The target was an ASCH domain-containing protein from Enterobacterales.

Target sequence: MDSEIALFWLKIVQQHPELEGRIYHAEHFGTPGDLAQQLSELIVSGEKYATCGALDEYWHEGMTIPTAGYLTIVLDGHEKPVAAIETTQISLRRFRDVDAIFAAAEGEGDKSLAYWRQAHQAFFETSQLAIGKTFSEDMWLVCEHFRVLGVAETTTAPI

Starting minibinder sequence: QKEEKIRKILIEFAEKMRPKFREFFDELKKSKTEKERDQLENKFIFKFASKLEKVKPKHGLEGIAIELDDIISIFKEAIQ

Modelled complex:
Amino acid sequence: MDSEIALFWLKIVQQHPELEGRIYHAEHFGTPGDLAQQLSELIVSGEKYATCGALDEYWHEGMTIPTAGYLTIVLDGHEKPVAAIETTQISLRRFRDVDAIFAAAEGEGDKSLAYWRQAHQAFFETSQLAIGKTFSEDMWLVCEHFRVLGVAETTTAPI
Amino acid sequence: QKEEKIRKILIEFAEKMRPKFREFFDELKKSKTEKERDQLENKFIFKFASKLEKVKPKHGLEGIAIELDDIISIFKEAIQ
């Protein structure tokens, strides 16, 4: 696993020599399993180029907020590296202030704001309870945009 | 327009917060590693956000995305 991730990173550095010696972090998006798989596929397809998390969850969990330049190896639902991304922009906004442009950039469902609100309220209701809080539309979100540096090659079946 | 209003609010906020954030930018200038810079920027985000929660909608931040790089740039200029 660590060797597979390190090998993937080496291939990324071959395509982006300026990244040599940079710190990267291997992570999945969403909850482990099916959601992580789905989100990783959206990143690989280019449909997803933004994500968000709750600011107080970053603090409570001791998680690092990915500021511009932060390098992530995206893991799929089986913890396999499938993409490398670079954070390009961070913004702070309340849940209620997420707009249709950002919701479309997250790439989920039909890419509508309505779908985004339903899905993320359900997600944050659970994650907020896990840290002893309740969901609020006034909660601060760390909104991240990113670009894809490269994707894992896939094995093409013989025809 | 909305972006000019946002900038004015951020400048006023930076002026009020200057004493509390001068140490942050001094430490940022001294940082030697990517890890140190990331840690300092994270501390800044959390301090900024905790103070921002006291700025209720009446200050015109409703409906606004506040870009971190803009915040950092404005604060760097304000403490020069």

Every structure and binding outcome described here was predicted by computation, not measured.

## Candidate 1: E34->Q/I66->P

In the starting binder, E34 on helix 2 formed a salt bridge with target R22 and a hydrogen bond to the I23 backbone, while loop residue I66 paired its backbone with that of target L92. The changes were predicted to weaken binding severely, and no reliable bound arrangement emerged. Proline lacks an amide hydrogen and may have disrupted the pairing, although neither change was tested alone.

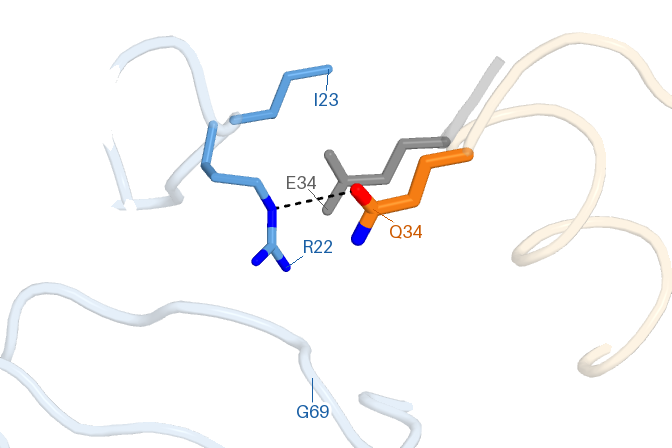
E34->Q near target R22, I23 and G69, with the old side chain in gray, the new one in orange and target residues in blue. Each close-up shows one of several predicted models, with close polar atoms joined by dashes; the text counts only contacts that most of the models share.

## Candidate 2: N42->S/E53->D

On binder helix 2, N42 lay against target T64 and I65 and hydrogen-bonded to the I65 backbone, and E53 rested on target W140. The predicted effect was positive, and this became the working design. S42 kept the I65 contacts, while D53 stayed on W140, adding a hydrogen bond to it and a salt bridge with target R94. The shorter acid may have been better placed for these bonds, but serine could also have contributed.

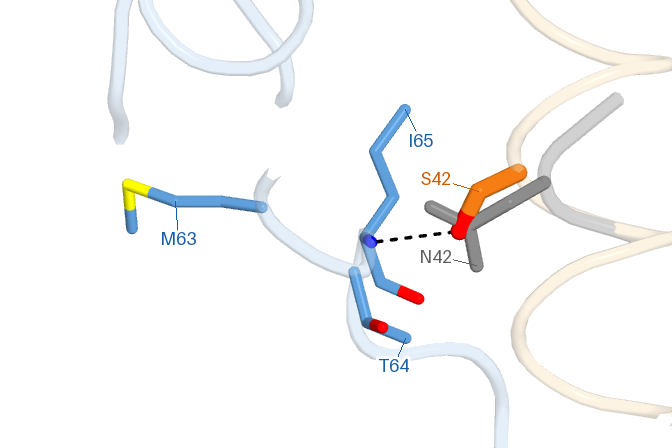
N42->S beside target M63, T64 and I65.

## Candidate 3: F46->D/G63->K

Binder F46, on helix 2, sat against target L55 and W59, and the loop backbone at G63 hydrogen-bonded to target D97. This candidate was predicted to bind far more weakly and could not be placed on the target with confidence. A charge on a hydrophobic patch and the loss of glycine's flexibility were both plausible causes.

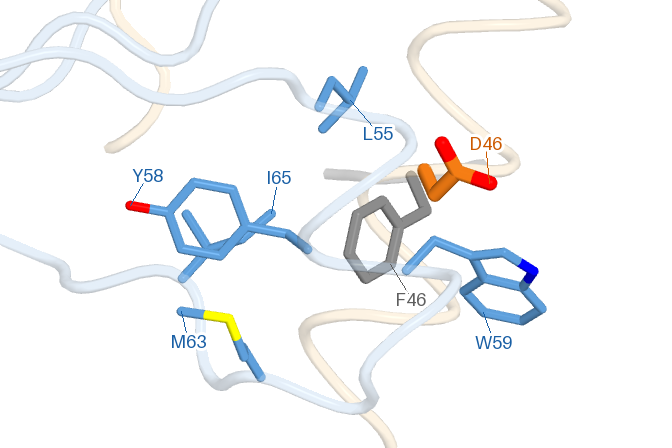
F46->D among target L55, Y58, W59, M63 and I65.

## Candidate 4: E34->L/D69->L

Binder E34 engaged target R22 and I23, whereas D69 on helix 3 had no stable partner. The two leucines were predicted to impair binding greatly. With no dependable model of the complex, the cause was uncertain, though replacing two charges with exposed hydrophobic groups may have been costly.

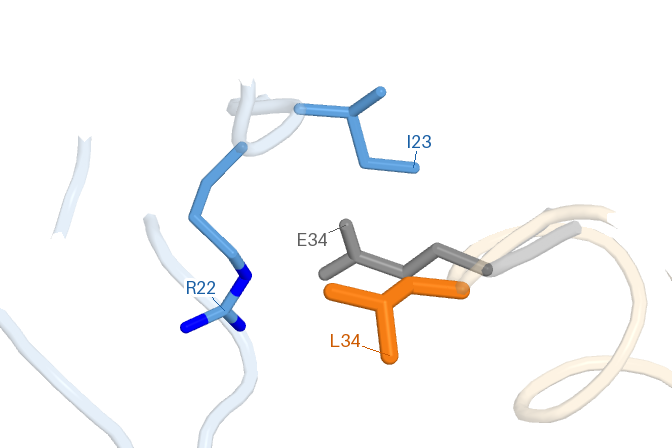
E34->L near target R22 and I23, with the variant superimposed on the earlier design's pose.

## Candidate 5: F46->V

This change removed the binder's aromatic ring from target L55 and W59. It was predicted to weaken binding. Valine still reached W59 but lost L55, suggesting that the patch needed size as well as hydrophobic character.

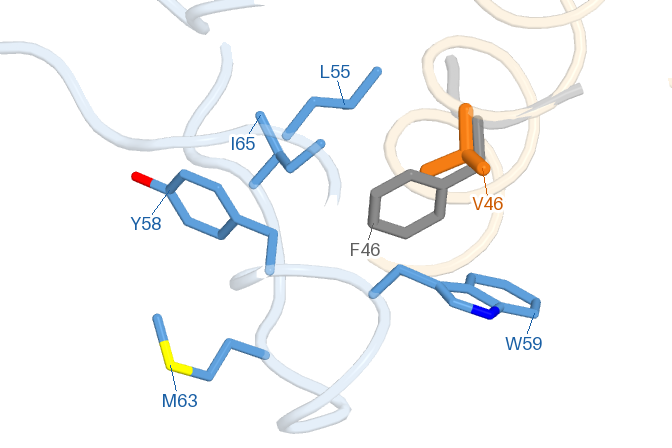
F46->V with target L55, Y58, W59, M63 and I65.

## Candidate 6: D38->R

D38 on binder helix 2 leaned on target T64. Arginine was predicted to strengthen binding and joined the working design. It lay against target T64 and Y70 and hydrogen-bonded to T67 and to the backbones of T67 and A68. Its reach and multiple hydrogen-bond donors probably suited this target loop well enough to outweigh the nearby positive charge of target R22.

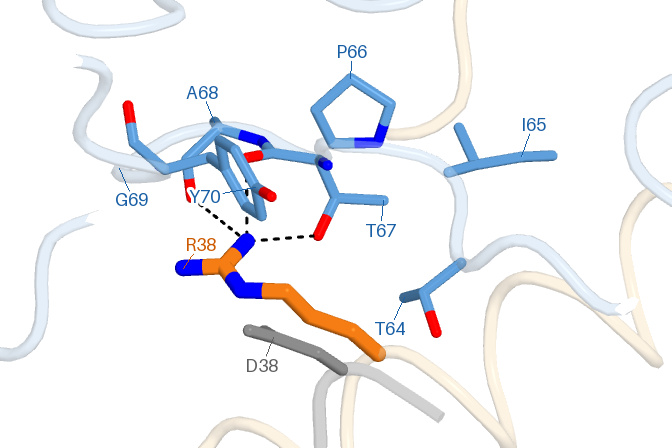
D38->R along the target stretch from T64 to Y70.

## Candidate 7: E34->Q/I64->K

Binder E34 still held its salt bridge with target R22, and loop residue I64 only grazed target L92, R93 and D97. Predicted binding was essentially unchanged, so the pair was not kept. Q34 lost the bridge, and K64 remained peripheral. The bridge thus seemed dispensable here, pointing to proline as the likelier problem in candidate 1.

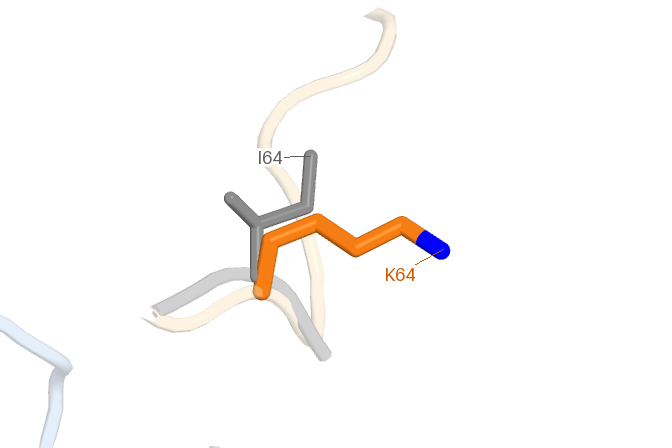
I64->K, with no target residue near enough to show.

## Candidate 8: P57->K

P57 lay in a binder loop without lasting target contact. The predicted effect of lysine was negative. K57 found no partner either, but contacts shifted elsewhere: binder I45 and F48 left target L92 as binder L68 moved onto it. Proline may have helped position the interface by stiffening the loop.

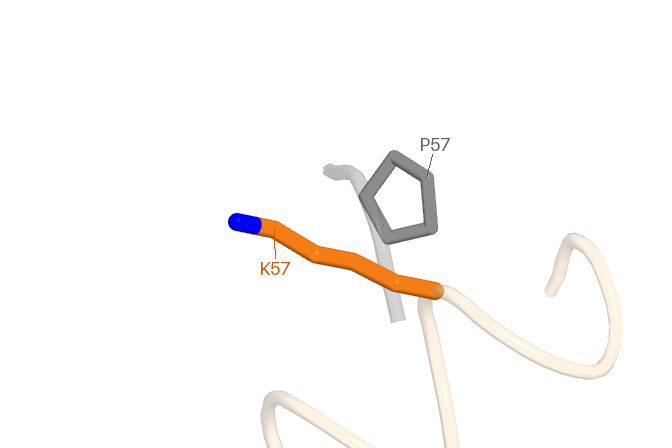
P57->K, with no target residue in range.

## Candidate 9: A49->L

In the working design, the small A49 on helix 2 touched target W140. With leucine, the binder was predicted to bind much more weakly. L49 reached target L55, L92 and W140, but binder E34 lost its salt bridge and R38 its bond to the target T67 backbone. The added bulk probably displaced the helix, so more local contact did not mean a better fit.

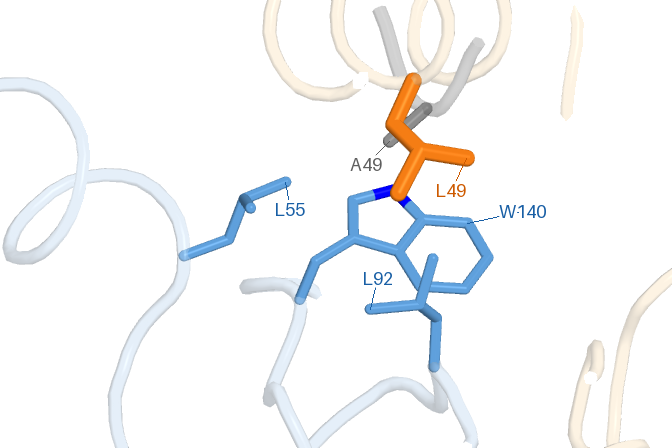
A49->L among target L55, L92 and W140.

## Candidate 10: Q39->R

Q39 on binder helix 2 only brushed target T64. Arginine made no appreciable difference to predicted binding and was not adopted. It formed no persistent contact, as might be expected at the rim of an interface.

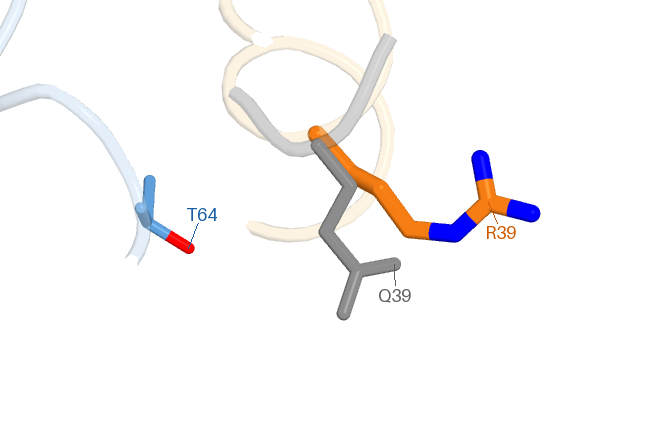
Q39->R near target T64.

## Candidate 11: R38->K/E41->D

Binder R38 spanned target T64, T67, A68 and Y70, while its helix neighbor E41 touched and hydrogen-bonded to T67. The predicted effect was strongly negative. K38 retained the hydrogen bonds but no longer lay against T64 or Y70, and D41 touched T67 without bonding to it. Both charges were preserved, so shape and reach probably mattered.

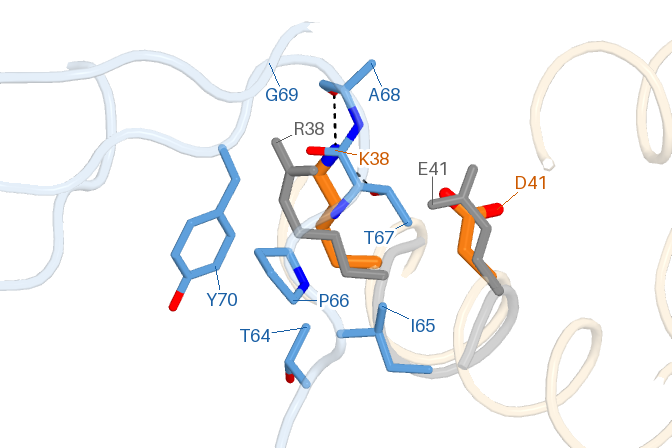
R38->K/E41->D beside target residues T64 through Y70.

## Candidate 12: A65->E/I66->T

In the binder loop, A65 lightly touched target S91, L92 and R93, and I66 paired with the L92 backbone. Together the changes were predicted to impair binding. Yet E65 gained a hydrogen bond to S91 and a salt bridge with R93, and T66 kept the pairing. Binder L68 shifted off target T67, but the contacts offered no clear explanation.

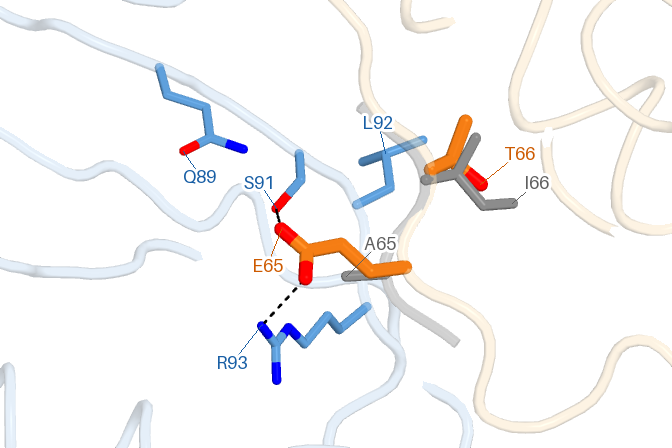
A65->E/I66->T opposite target Q89, S91, L92 and R93.

## Candidate 13: L61->A

Binder loop residue L61 made only glancing contact with target D97. Trimming it to alanine was predicted to weaken binding. A61 had no regular target partner, and so small a loss hardly explained the result. Leucine may instead have supported the loop's own shape.

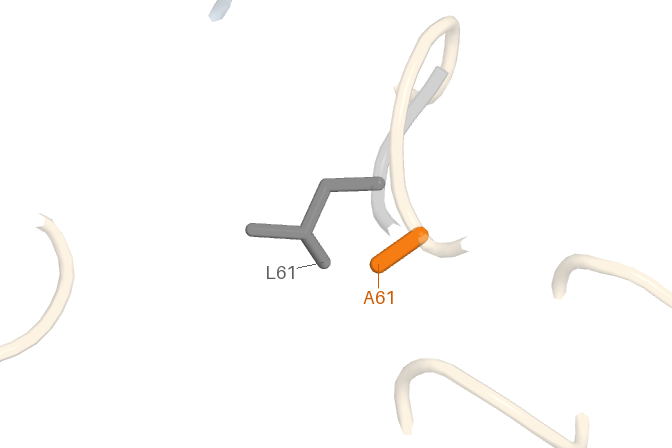
L61->A, with no target residue close enough to appear.

## Candidate 14: K35->D/A78->V

Neither K35 on binder helix 2 nor A78 on helix 3 touched the target consistently. This candidate was predicted to bind more tightly, and both changes entered the working design. The new residues also stayed clear of the target, leaving the gain unexplained by contacts. A more favorable charge near target R22 or better packing within the binder might have contributed.

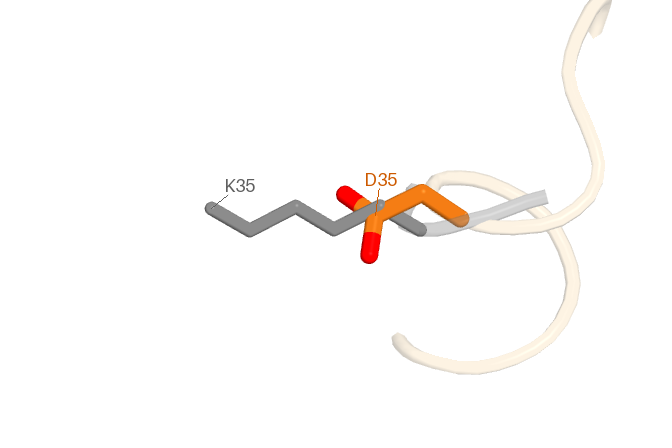
K35->D, with no target residue in the immediate vicinity.

## Candidate 15: R38->E/I66->T

Binder R38 gripped the target loop around T67, and I66 made the backbone link to target L92. These changes were predicted to impair binding severely. E38 kept target Y70 and gained a hydrogen bond to target H25, but lost T64 and the bonds to T67 and A68. T66 preserved the link. Glutamate's inability to donate hydrogen bonds to backbone carbonyls was a likely cause, though threonine may have shared the cost.

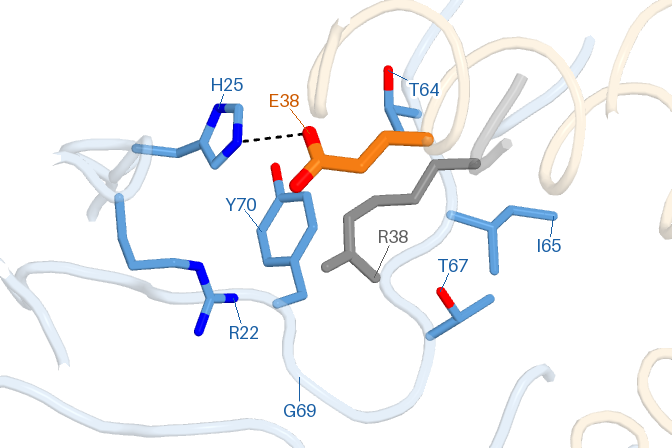
R38->E with target R22, H25, T64, I65, T67, G69 and Y70.

## Candidate 16: E67->D

E67 in the binder loop rested on target Q89 and hydrogen-bonded to it. The predicted effect was neutral, and the working design kept glutamate. Aspartate made the same contacts, suggesting that either length could serve.

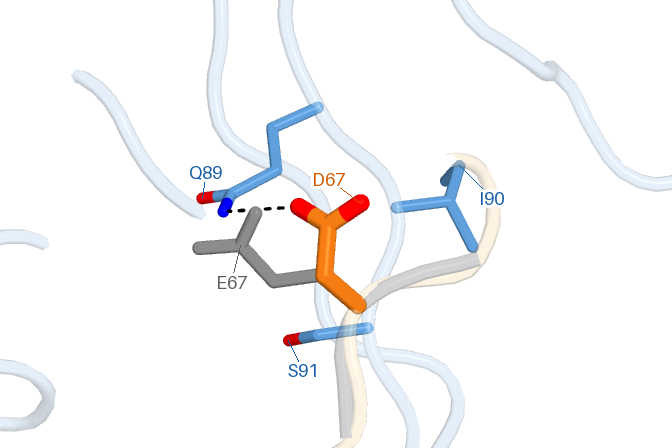
E67->D beside target Q89, I90 and S91.

## Candidate 17: D69->Q/I71->L

On binder helix 3, D69 skimmed target A68 and I71 had no sustained target contact. Predicted binding stayed about level, and neither change was retained. Neither new residue engaged the target, which probably explained the tolerance.

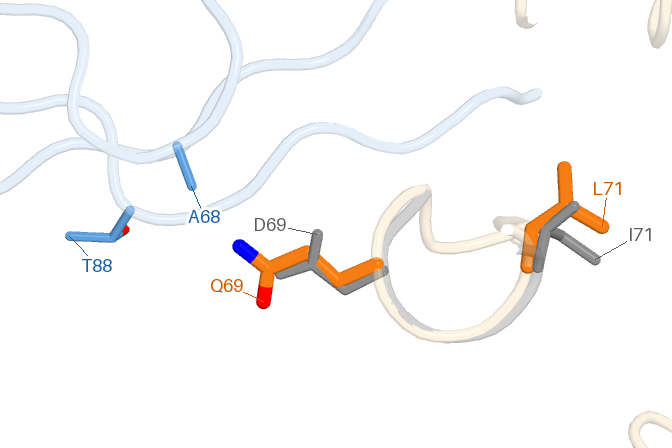
D69->Q/I71->L near target A68 and T88.

## Candidate 18: I45->T/A49->L

On binder helix 2, I45 nestled against target I65 and L92, and A49 against W140. The pair was predicted to weaken binding greatly. T45 kept both partners and L49 again reached target L55, L92 and W140, while binder F48 lost L92. Leucine alone had already been very costly, so crowding was a likely cause, and threonine's share remained unclear.

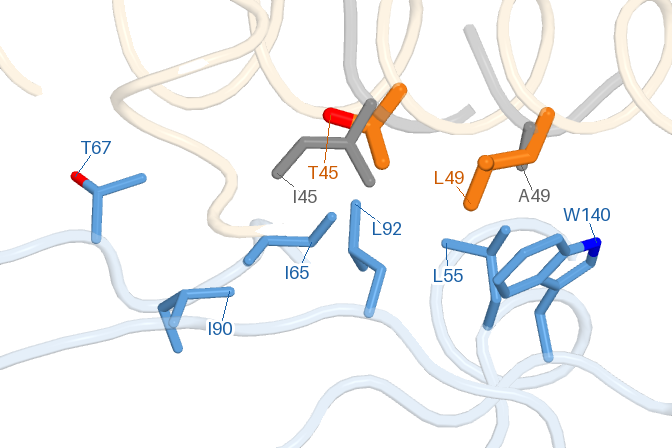
I45->T/A49->L among target L55, I65, T67, I90, L92 and W140.

## Candidate 19: F46->T/A49->K

Binder F46 covered target L55 and W59, and A49 met target W140. The predicted effect was heavily negative. T46 made only faint contact with target W59 and I65, while K49 lay against target L55, D56 and W59, close to the like charge of K133. Binder R38 also lost its bonds to target T67, and D53 its salt bridge with target R94. Lost aromatic packing, crowding and repulsion may all have contributed.

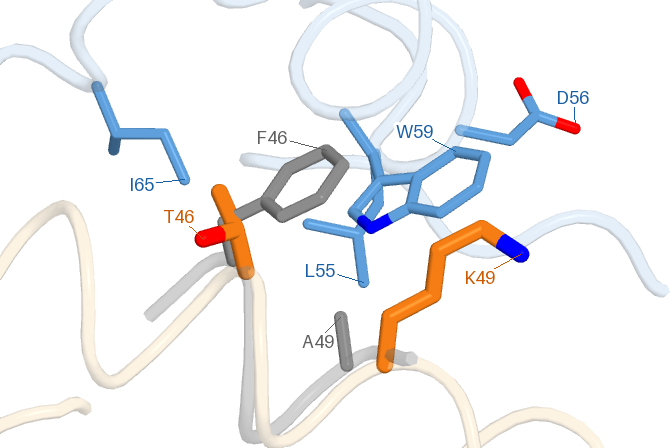
F46->T/A49->K near target L55, D56, W59 and I65, with the old binder superimposed on the new pose.

## What this target wants from a binder

The best design was candidate 14, which carried K35->D/D38->R/N42->S/E53->D/A78->V and was predicted to bind far more tightly than the starting binder, with a confidently modelled interface.

Final sequence: QKEEKIRKILIEFAEKMRPKFREFFDELKKSKTEDERRQLESKFIFKFASKLDKVKPKHGLEGIAIELDDIISIFKEVIQ

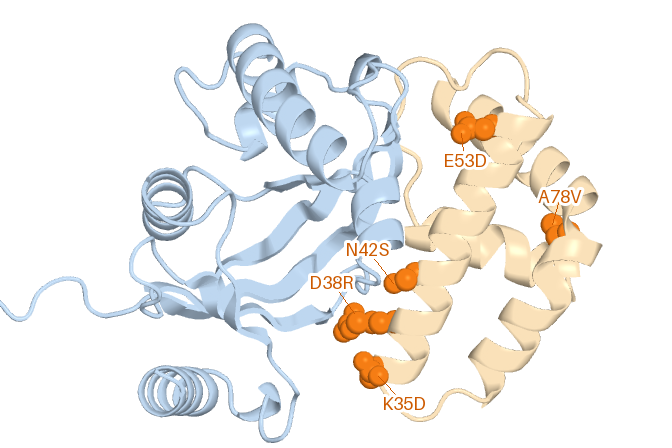
The whole final complex, with the target in pale blue, the binder in pale orange and side chains that differ from the start as orange spheres.

The predictions favored a helix 2 that met the target's T64 to Y70 stretch with well-placed polar groups. Arginine at binder position 38 supplied both hydrogen bonds and packing, and was the only change to improve predicted binding when tested alone. Beside it, binder E41 bonded to target T67 and S42 to the backbone of target I65.

Farther along the helix, the favored surface was hydrophobic: a large aromatic residue at 46 for target L55 and W59, I45 and F48 against target L92, and L52 and a small alanine at 49 against target W140. Binder D53, introduced together with S42, edged this patch with bonds to target R94 and W140. Binder I66 and L68 added backbone pairing with target L92 and I90, and either acid at 67 suited target Q89.

The predictions argued against bulk at binder position 49, smaller or polar residues at 46, and the combinations that replaced R38 or I66. They also favored keeping P57 and L61, which had little or no target contact but may have held the binding loop in shape.